# Antibody variants against a Bradyrhizobium DUF1311 protein

The target is a DUF1311 domain-containing protein from Bradyrhizobium.

Target sequence: MLDCGKAEIDKWDTRLNSAYQVLLAKSKGEAHAQLQTEQRAWLKHHLSETHRLAADPDNGSVAFLDSQAFELKDITDRTLLLERRANQ

Starting antibody Fv, with each chain numbered sequentially: VH: EVQLVQSGAEVKKPGESLKISCKGSGYDITDYSIGWVRQMPGKGLEWMGDINLDNSDTTYSEKFKVQVTISADKSISTAYLQWSSLKASDTAMYYCARLSRSYNLLPYDYFDYWGQGTLVTVSS VL: DIVMTQTPLSLSVTPGQPASISCRSSQSLDIDGVPVFLHWYLQKPGQSPQLLIYKVVFRFSGVPDRFSGSGSGTDFTLKISRVEAEDVGVYYCSQSKQLPLTFGQGTKVEIK

Predicted complex (target, then binder):
């Protein structure tokens, strides 16, 4: 279970990074800086929420599963958003 | 599943060359980097450097960058660590390990899967 | 370089008792208030290192829930709630915030 989830997250992370790099290469000046700021803000929230869910006082395997479910959905949503922007 | 298989133990003399290998399987090798870690007898762990198997981008520890060459052949899912001229002080266990992924803005990674190690003994 | 300092360097534990290992870094291992750059490995006797805990709190695949990680900033802890015979070996913390990637000096855990 946990191995399958991590492997899927890793695949989406690869796509996310590819889409981000494409957008960085296409952007200049303020747009480039704004893109970096947006991605940093997304990452901060992503890491904070993933950590919060994994550290739940009622934790155990359920807490890690909840954290992994959030992680997968959040990275998937972000990846698709960046890919759409890269194709516009 | 994910496996890293290293070449066998080596007994060498000072001045000889050596190339040891690390073959990855059970995952898409172009998605990950392979790092090399030294453990001198009775000592802790030292990162030596790593290589991205997709594009061969290589990062070296300053301590090791003039002592070893890190390379890869992605067609056979293999990373290499090599010396042009071994010294007795190179006697150690050498591990390869897969670097897990960083998100876009995290600079570096942790080692999720490790090879079995290659013992290199350099003596007269 | 970020220096990683572990305490104690050696720990002898009665089976079934808890154990705690401290790791201190010379620089913060947080990003924007989130501790993510600290990881724990176990090297059992005669074996390769294995990942136990990544990004401070996450147990790697197959790691029992008696292992837990915590901490932030420069101070981090690995806890084993009840030590078993299979837990013997050398525990290393490491940081991935900057090059060179560095490890603590190790904590040897033994059963007495």

All structures and binding effects here are computed predictions, not measurements.

The first design makes heavy R101H/N104S in CDR-H3 of the starting antibody, its parent. Heavy R101 rests on target D10 and hydrogen bonds to T14, while heavy N104 lies against target N17 and Y20. For this variant, the interface is predicted to bind no differently. The histidine keeps the arginine's contacts, the serine trades target Y20 for hydrogen bonds to D13 and N17, and heavy Y110 meets target K6. Gains and losses may cancel, and the parent stays.

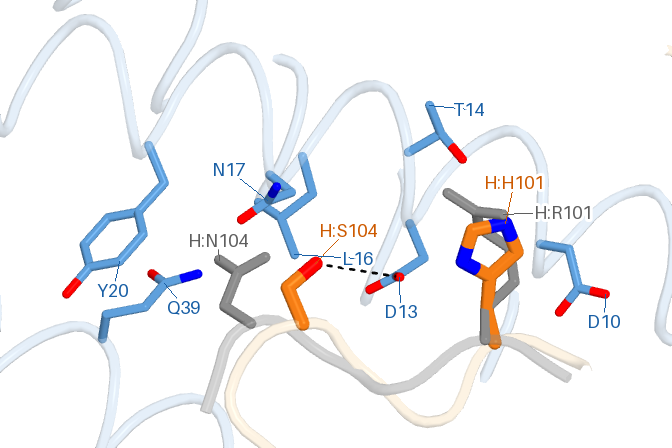
Heavy R101H/N104S near target D10, D13, T14, N17 and Y20, with old side chains gray, new ones orange and target residues blue. Here and below, any dashes link polar atoms that lie close in one sampled model; the text goes by what most predictions agree on, which may be fewer bonds.

Heavy S102G/light V57I alters a CDR-H3 serine that grazes target D13 and a CDR-L2 valine that sits on target H51. With these edits, predicted binding goes up, and the design becomes the parent. The glycine still only grazes D13, the isoleucine covers target A54 as well as H51, and light R59 leaves target F64. Extra nonpolar contact or a more pliable loop could be responsible; the effects cannot be separated.

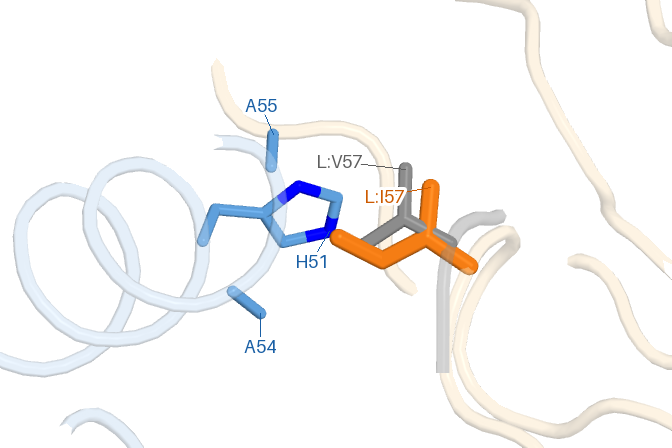
Light V57I beside target H51, A54 and A55.

Light I57P replaces that isoleucine on target H51 and A54. In terms of modelled binding, it is neither a gain nor a loss, and isoleucine remains. Proline touches target A54 and A55, and light R59 returns to target F64, but heavy Y32 loses its hydrogen bond to target D10 and light Y54 leaves target K6. The position appears to accept more than one nonpolar shape.

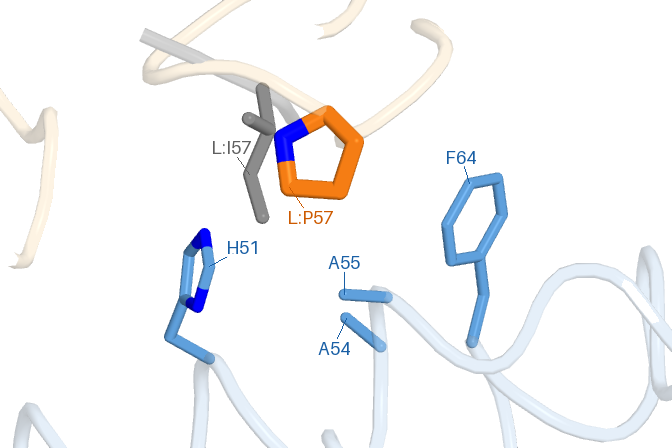
Light I57P with target H51, A54, A55 and F64.

Heavy R101K changes an arginine that, in this parent, only brushes target D13 and T14. If the binder takes on this edit, its engagement is expected to be preserved. Lysine hydrogen bonds to target T14, and light I57 extends to target A55. Since histidine is also tolerated, little seems to depend on arginine itself. The edit is not kept.

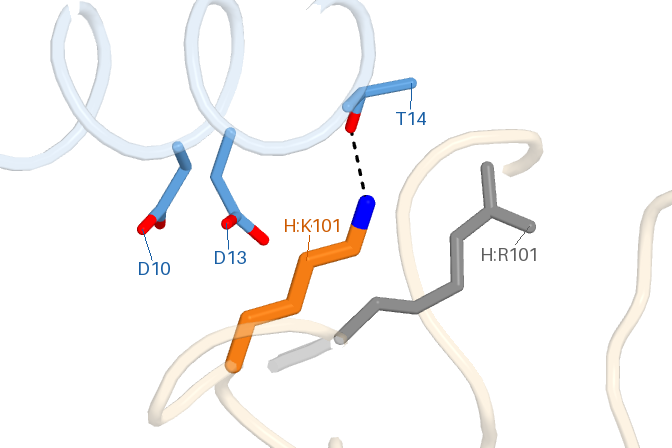
Heavy R101K near target D10, D13 and T14.

Light P35S alters a CDR-L1 proline lying against target H51. Swap in serine and the antibody ends up a weaker binder in the prediction, so proline stays. The serine hardly reaches H51. The proline ring probably offers a better packing surface and may also hold the loop in shape.

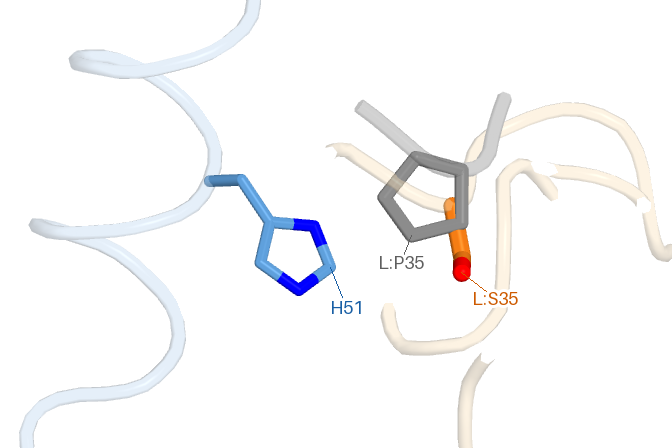
Light P35S beside target H51.

Heavy L106N replaces a CDR-H3 leucine in contact with target L43. For this variant, the modelled interface binds worse, and the parent stands. Asparagine keeps only a glancing contact with L43, although light I57 gains target A55. An amide is close to leucine in size but polar, which likely makes it a poor partner for this hydrophobic spot.

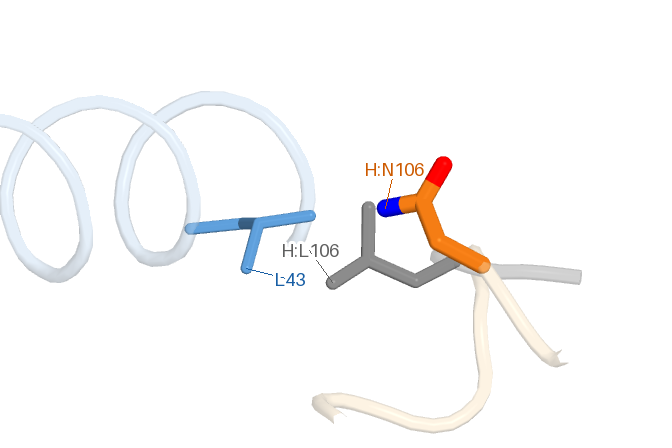
Heavy L106N beside target L43.

Light V34A/Y54N changes a CDR-L1 valine touching target L47, S48 and H51, and a framework tyrosine resting on target K6. Computed binding goes down, and neither edit is kept. Alanine retains only target S48, and asparagine has no lasting contact. Hydrogen bonds from heavy Y32 to target D10 and from light S61 to target D3 also vanish, while light I57 gains target A55. Both side chains shrink, so lost packing at either site could explain the result.

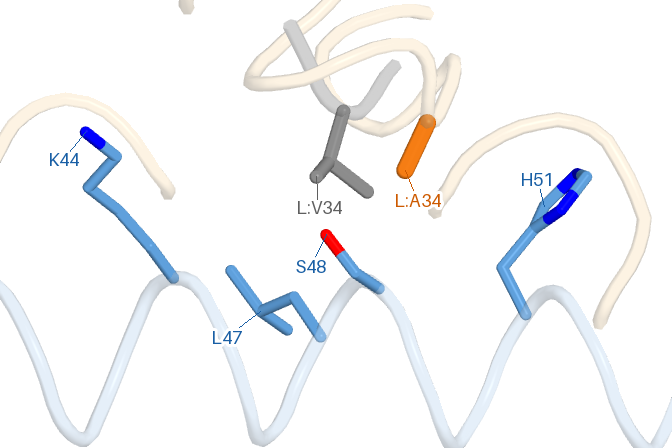
Light V34A with target K44, L47, S48 and H51.

Light I31F replaces a CDR-L1 isoleucine that only skims target L47. In terms of predicted binding, it is an improvement, and this design becomes the parent. Phenylalanine lies across target R40, L43, K44 and L47, neighbours on one face of a helix. The larger ring probably helps by covering the leucines and the aliphatic stems of the basic residues.

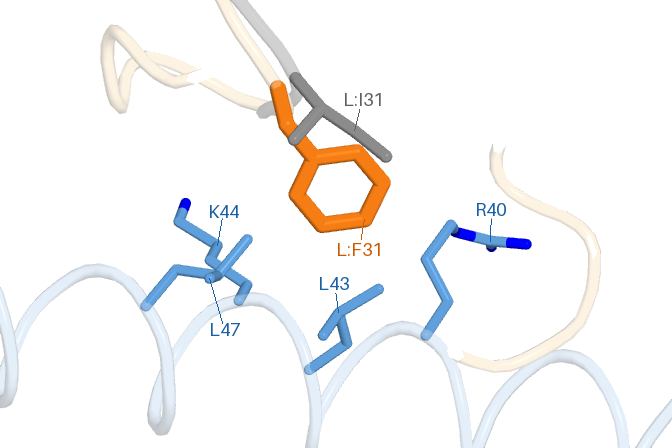
Light I31F with target R40, L43, K44 and L47.

Light V34I adds a carbon to the valine on target L47, S48 and H51. If the binder takes on this edit, its computed engagement is preserved, and valine stays. Isoleucine holds the same contacts and adds target K44, while heavy N104 loses touch with target Q39. Valine seems already large enough for this surface.

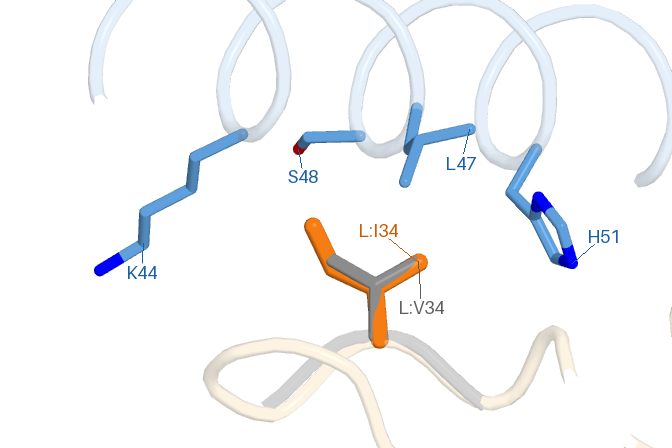
Light V34I with target K44, L47, S48 and H51.

Heavy Y103R replaces a CDR-H3 tyrosine that nestles among target D13, L43, H46, L47 and I75 and hydrogen bonds to H46 and E71. Swap in arginine and the antibody ends up a stronger predicted binder, which becomes the parent. Yet the arginine makes no stable contact, and heavy N104 leaves target Y20. The contacts do not explain this result.

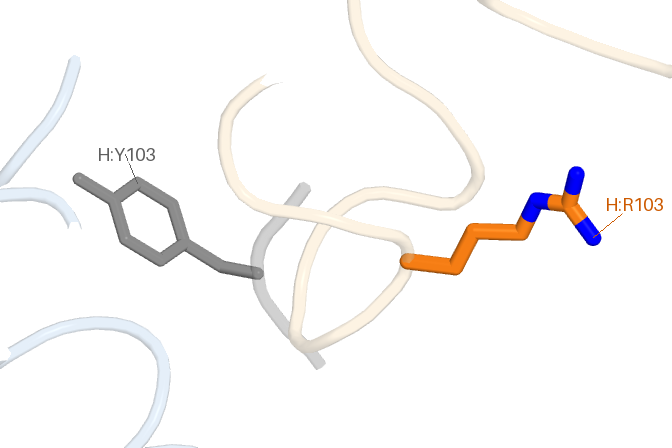
Heavy Y103R, with the old binder laid onto the new pose and no target residue near enough to draw.

Light P35Q/I57D changes the proline on target H51 and the isoleucine on target H51 and A54. For this variant, the interface is predicted to bind far worse, and the parent is retained. Neither new residue holds a contact, and the antibody adopts a different pose. Polar and charged groups probably suit this patch poorly, in keeping with light P35S, though each edit's share is unknown.

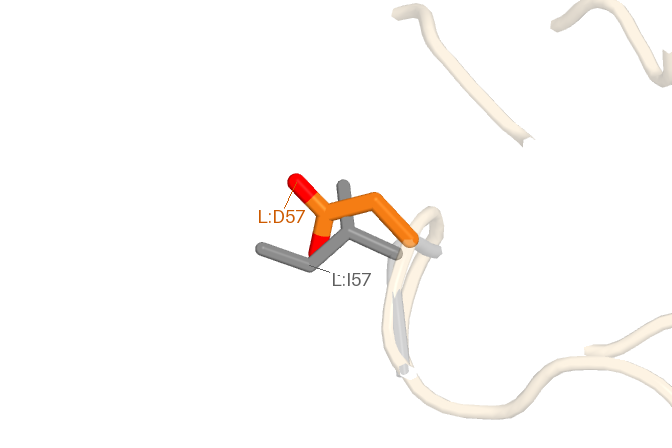
Light I57D, with the old binder laid onto the new pose and no target residue within drawing range.

Heavy R101H/N104L alters an arginine that now has no settled contact and an asparagine that just brushes target D13 and N17. Modelled binding stays put, and so does the parent. Histidine grazes target D13, and leucine grazes target Q21. Elsewhere, light K55 forms a salt bridge with target E71, while heavy R98 approaches the like-charged target K6. These effects may offset each other, and both edited positions look peripheral in this parent.

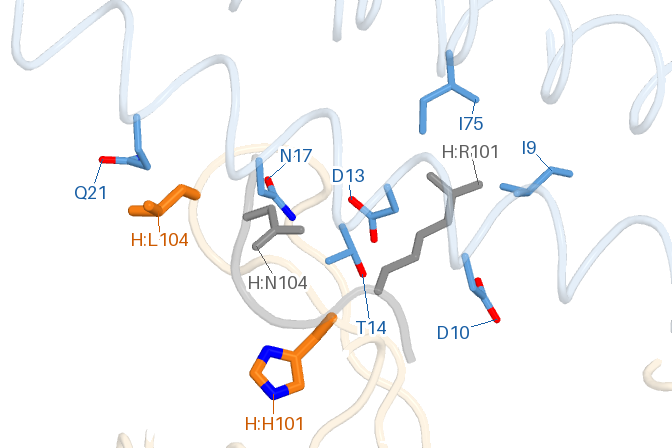
Heavy R101H/N104L near target D10, D13, T14, N17 and Q21.

Light D32W replaces a CDR-L1 aspartate that forms a salt bridge with target R40 and leans on K44. If the binder takes on this edit, its engagement is expected to be severely impaired, so aspartate stays. Tryptophan touches the same residues but cannot pair with their charge, and light F31 loses its hold on them. The bulky indole likely costs both the salt bridge and some of its neighbour's packing.

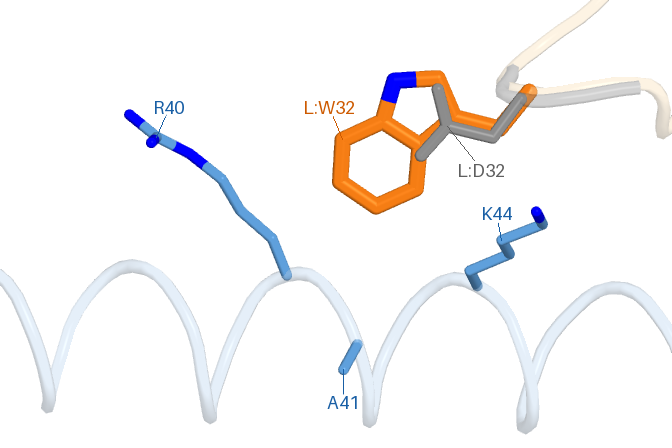
Light D32W with target R40, A41 and K44.

Heavy N104R/light F31V changes the asparagine skimming target D13 and N17 and the phenylalanine spanning target R40, L43, K44 and L47. Swap in this pair and the antibody ends up a far weaker binder in the model; neither edit is kept. Arginine settles on target N17 and Q21, valine scarcely reaches target L47, and light D32 loses its salt bridge to target R40. Given light I31F, losing the ring is a plausible cause, but the arginine may contribute.

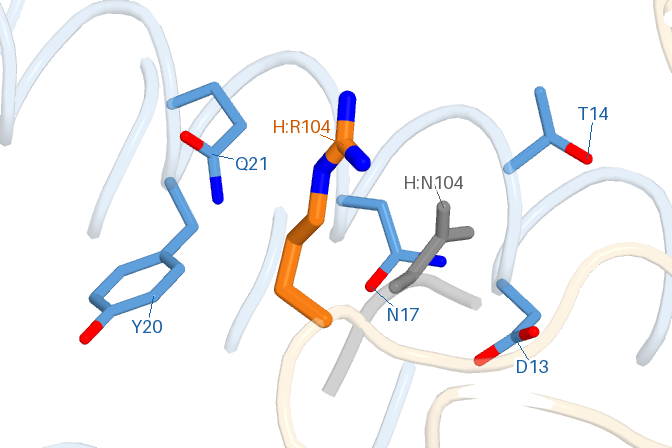
Heavy N104R near target D13, T14, N17, Y20 and Q21.

Heavy T30V/R103P alters a CDR-H1 threonine at the edge of target T14 and the CDR-H3 arginine that lacks a stable partner. In terms of predicted binding, it is an improvement over the parent, and both edits are kept. Valine remains marginal at T14, whereas proline rests against target W42 and L43. This nonpolar contact, perhaps with a stiffer loop, may account for the gain, although neither edit is tested alone.

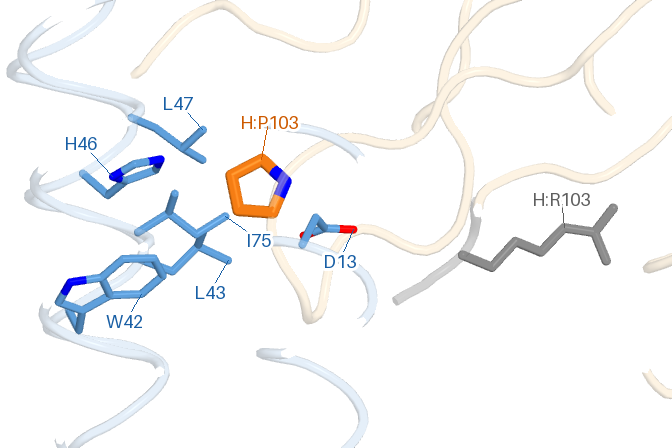
Heavy R103P near target D13, W42, L43, H46, L47 and I75, with the old binder laid onto the new pose.

That design is the best of the series. It differs from the start by heavy T30V/S102G/Y103P and light I31F/V57I, and it is predicted to bind far better, with a confidently modelled interface.

Final sequence: VH: EVQLVQSGAEVKKPGESLKISCKGSGYDIVDYSIGWVRQMPGKGLEWMGDINLDNSDTTYSEKFKVQVTISADKSISTAYLQWSSLKASDTAMYYCARLSRGPNLLPYDYFDYWGQGTLVTVSS VL: DIVMTQTPLSLSVTPGQPASISCRSSQSLDFDGVPVFLHWYLQKPGQSPQLLIYKVIFRFSGVPDRFSGSGSGTDFTLKISRVEAEDVGVYYCSQSKQLPLTFGQGTKVEIK

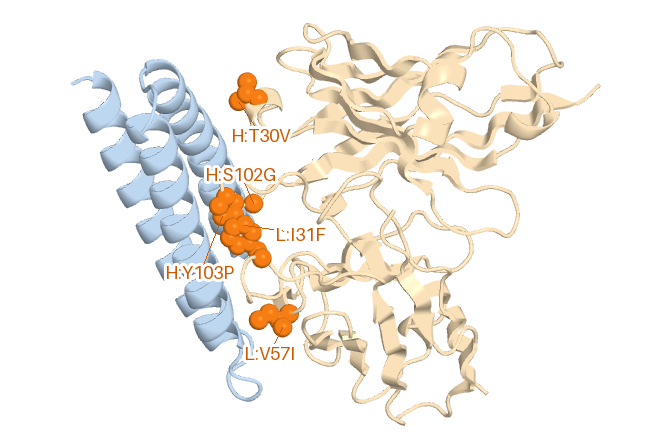
The whole final complex, with the target pale blue, the binder pale orange and side chains that differ from the start as orange spheres.

The predictions favor nonpolar cover along the target's helical face around L43, L47 and H51. That means an aromatic ring at light 31, valine or isoleucine at light 34, proline at light 35 and leucine at heavy 106. Isoleucine or proline at light 57 extends the cover to target A54, and aspartate at light 32 supplies a charge to pair with target R40. The best design also places proline at heavy 103 against target W42 and L43, and holds target K6 and D10 through polar contacts from heavy Y32, S100, Y110 and D112, which are never varied.

Heavy 101 tolerates arginine, lysine or histidine, and no design that edits heavy 104 brings a predicted gain. The predictions disfavor small polar residues at light 35 or heavy 106, and a bulky neutral ring in place of the acid at light 32. On the less direct evidence of paired edits, they also discourage a negative charge at light 57 and smaller side chains at light 31, 34 or 54.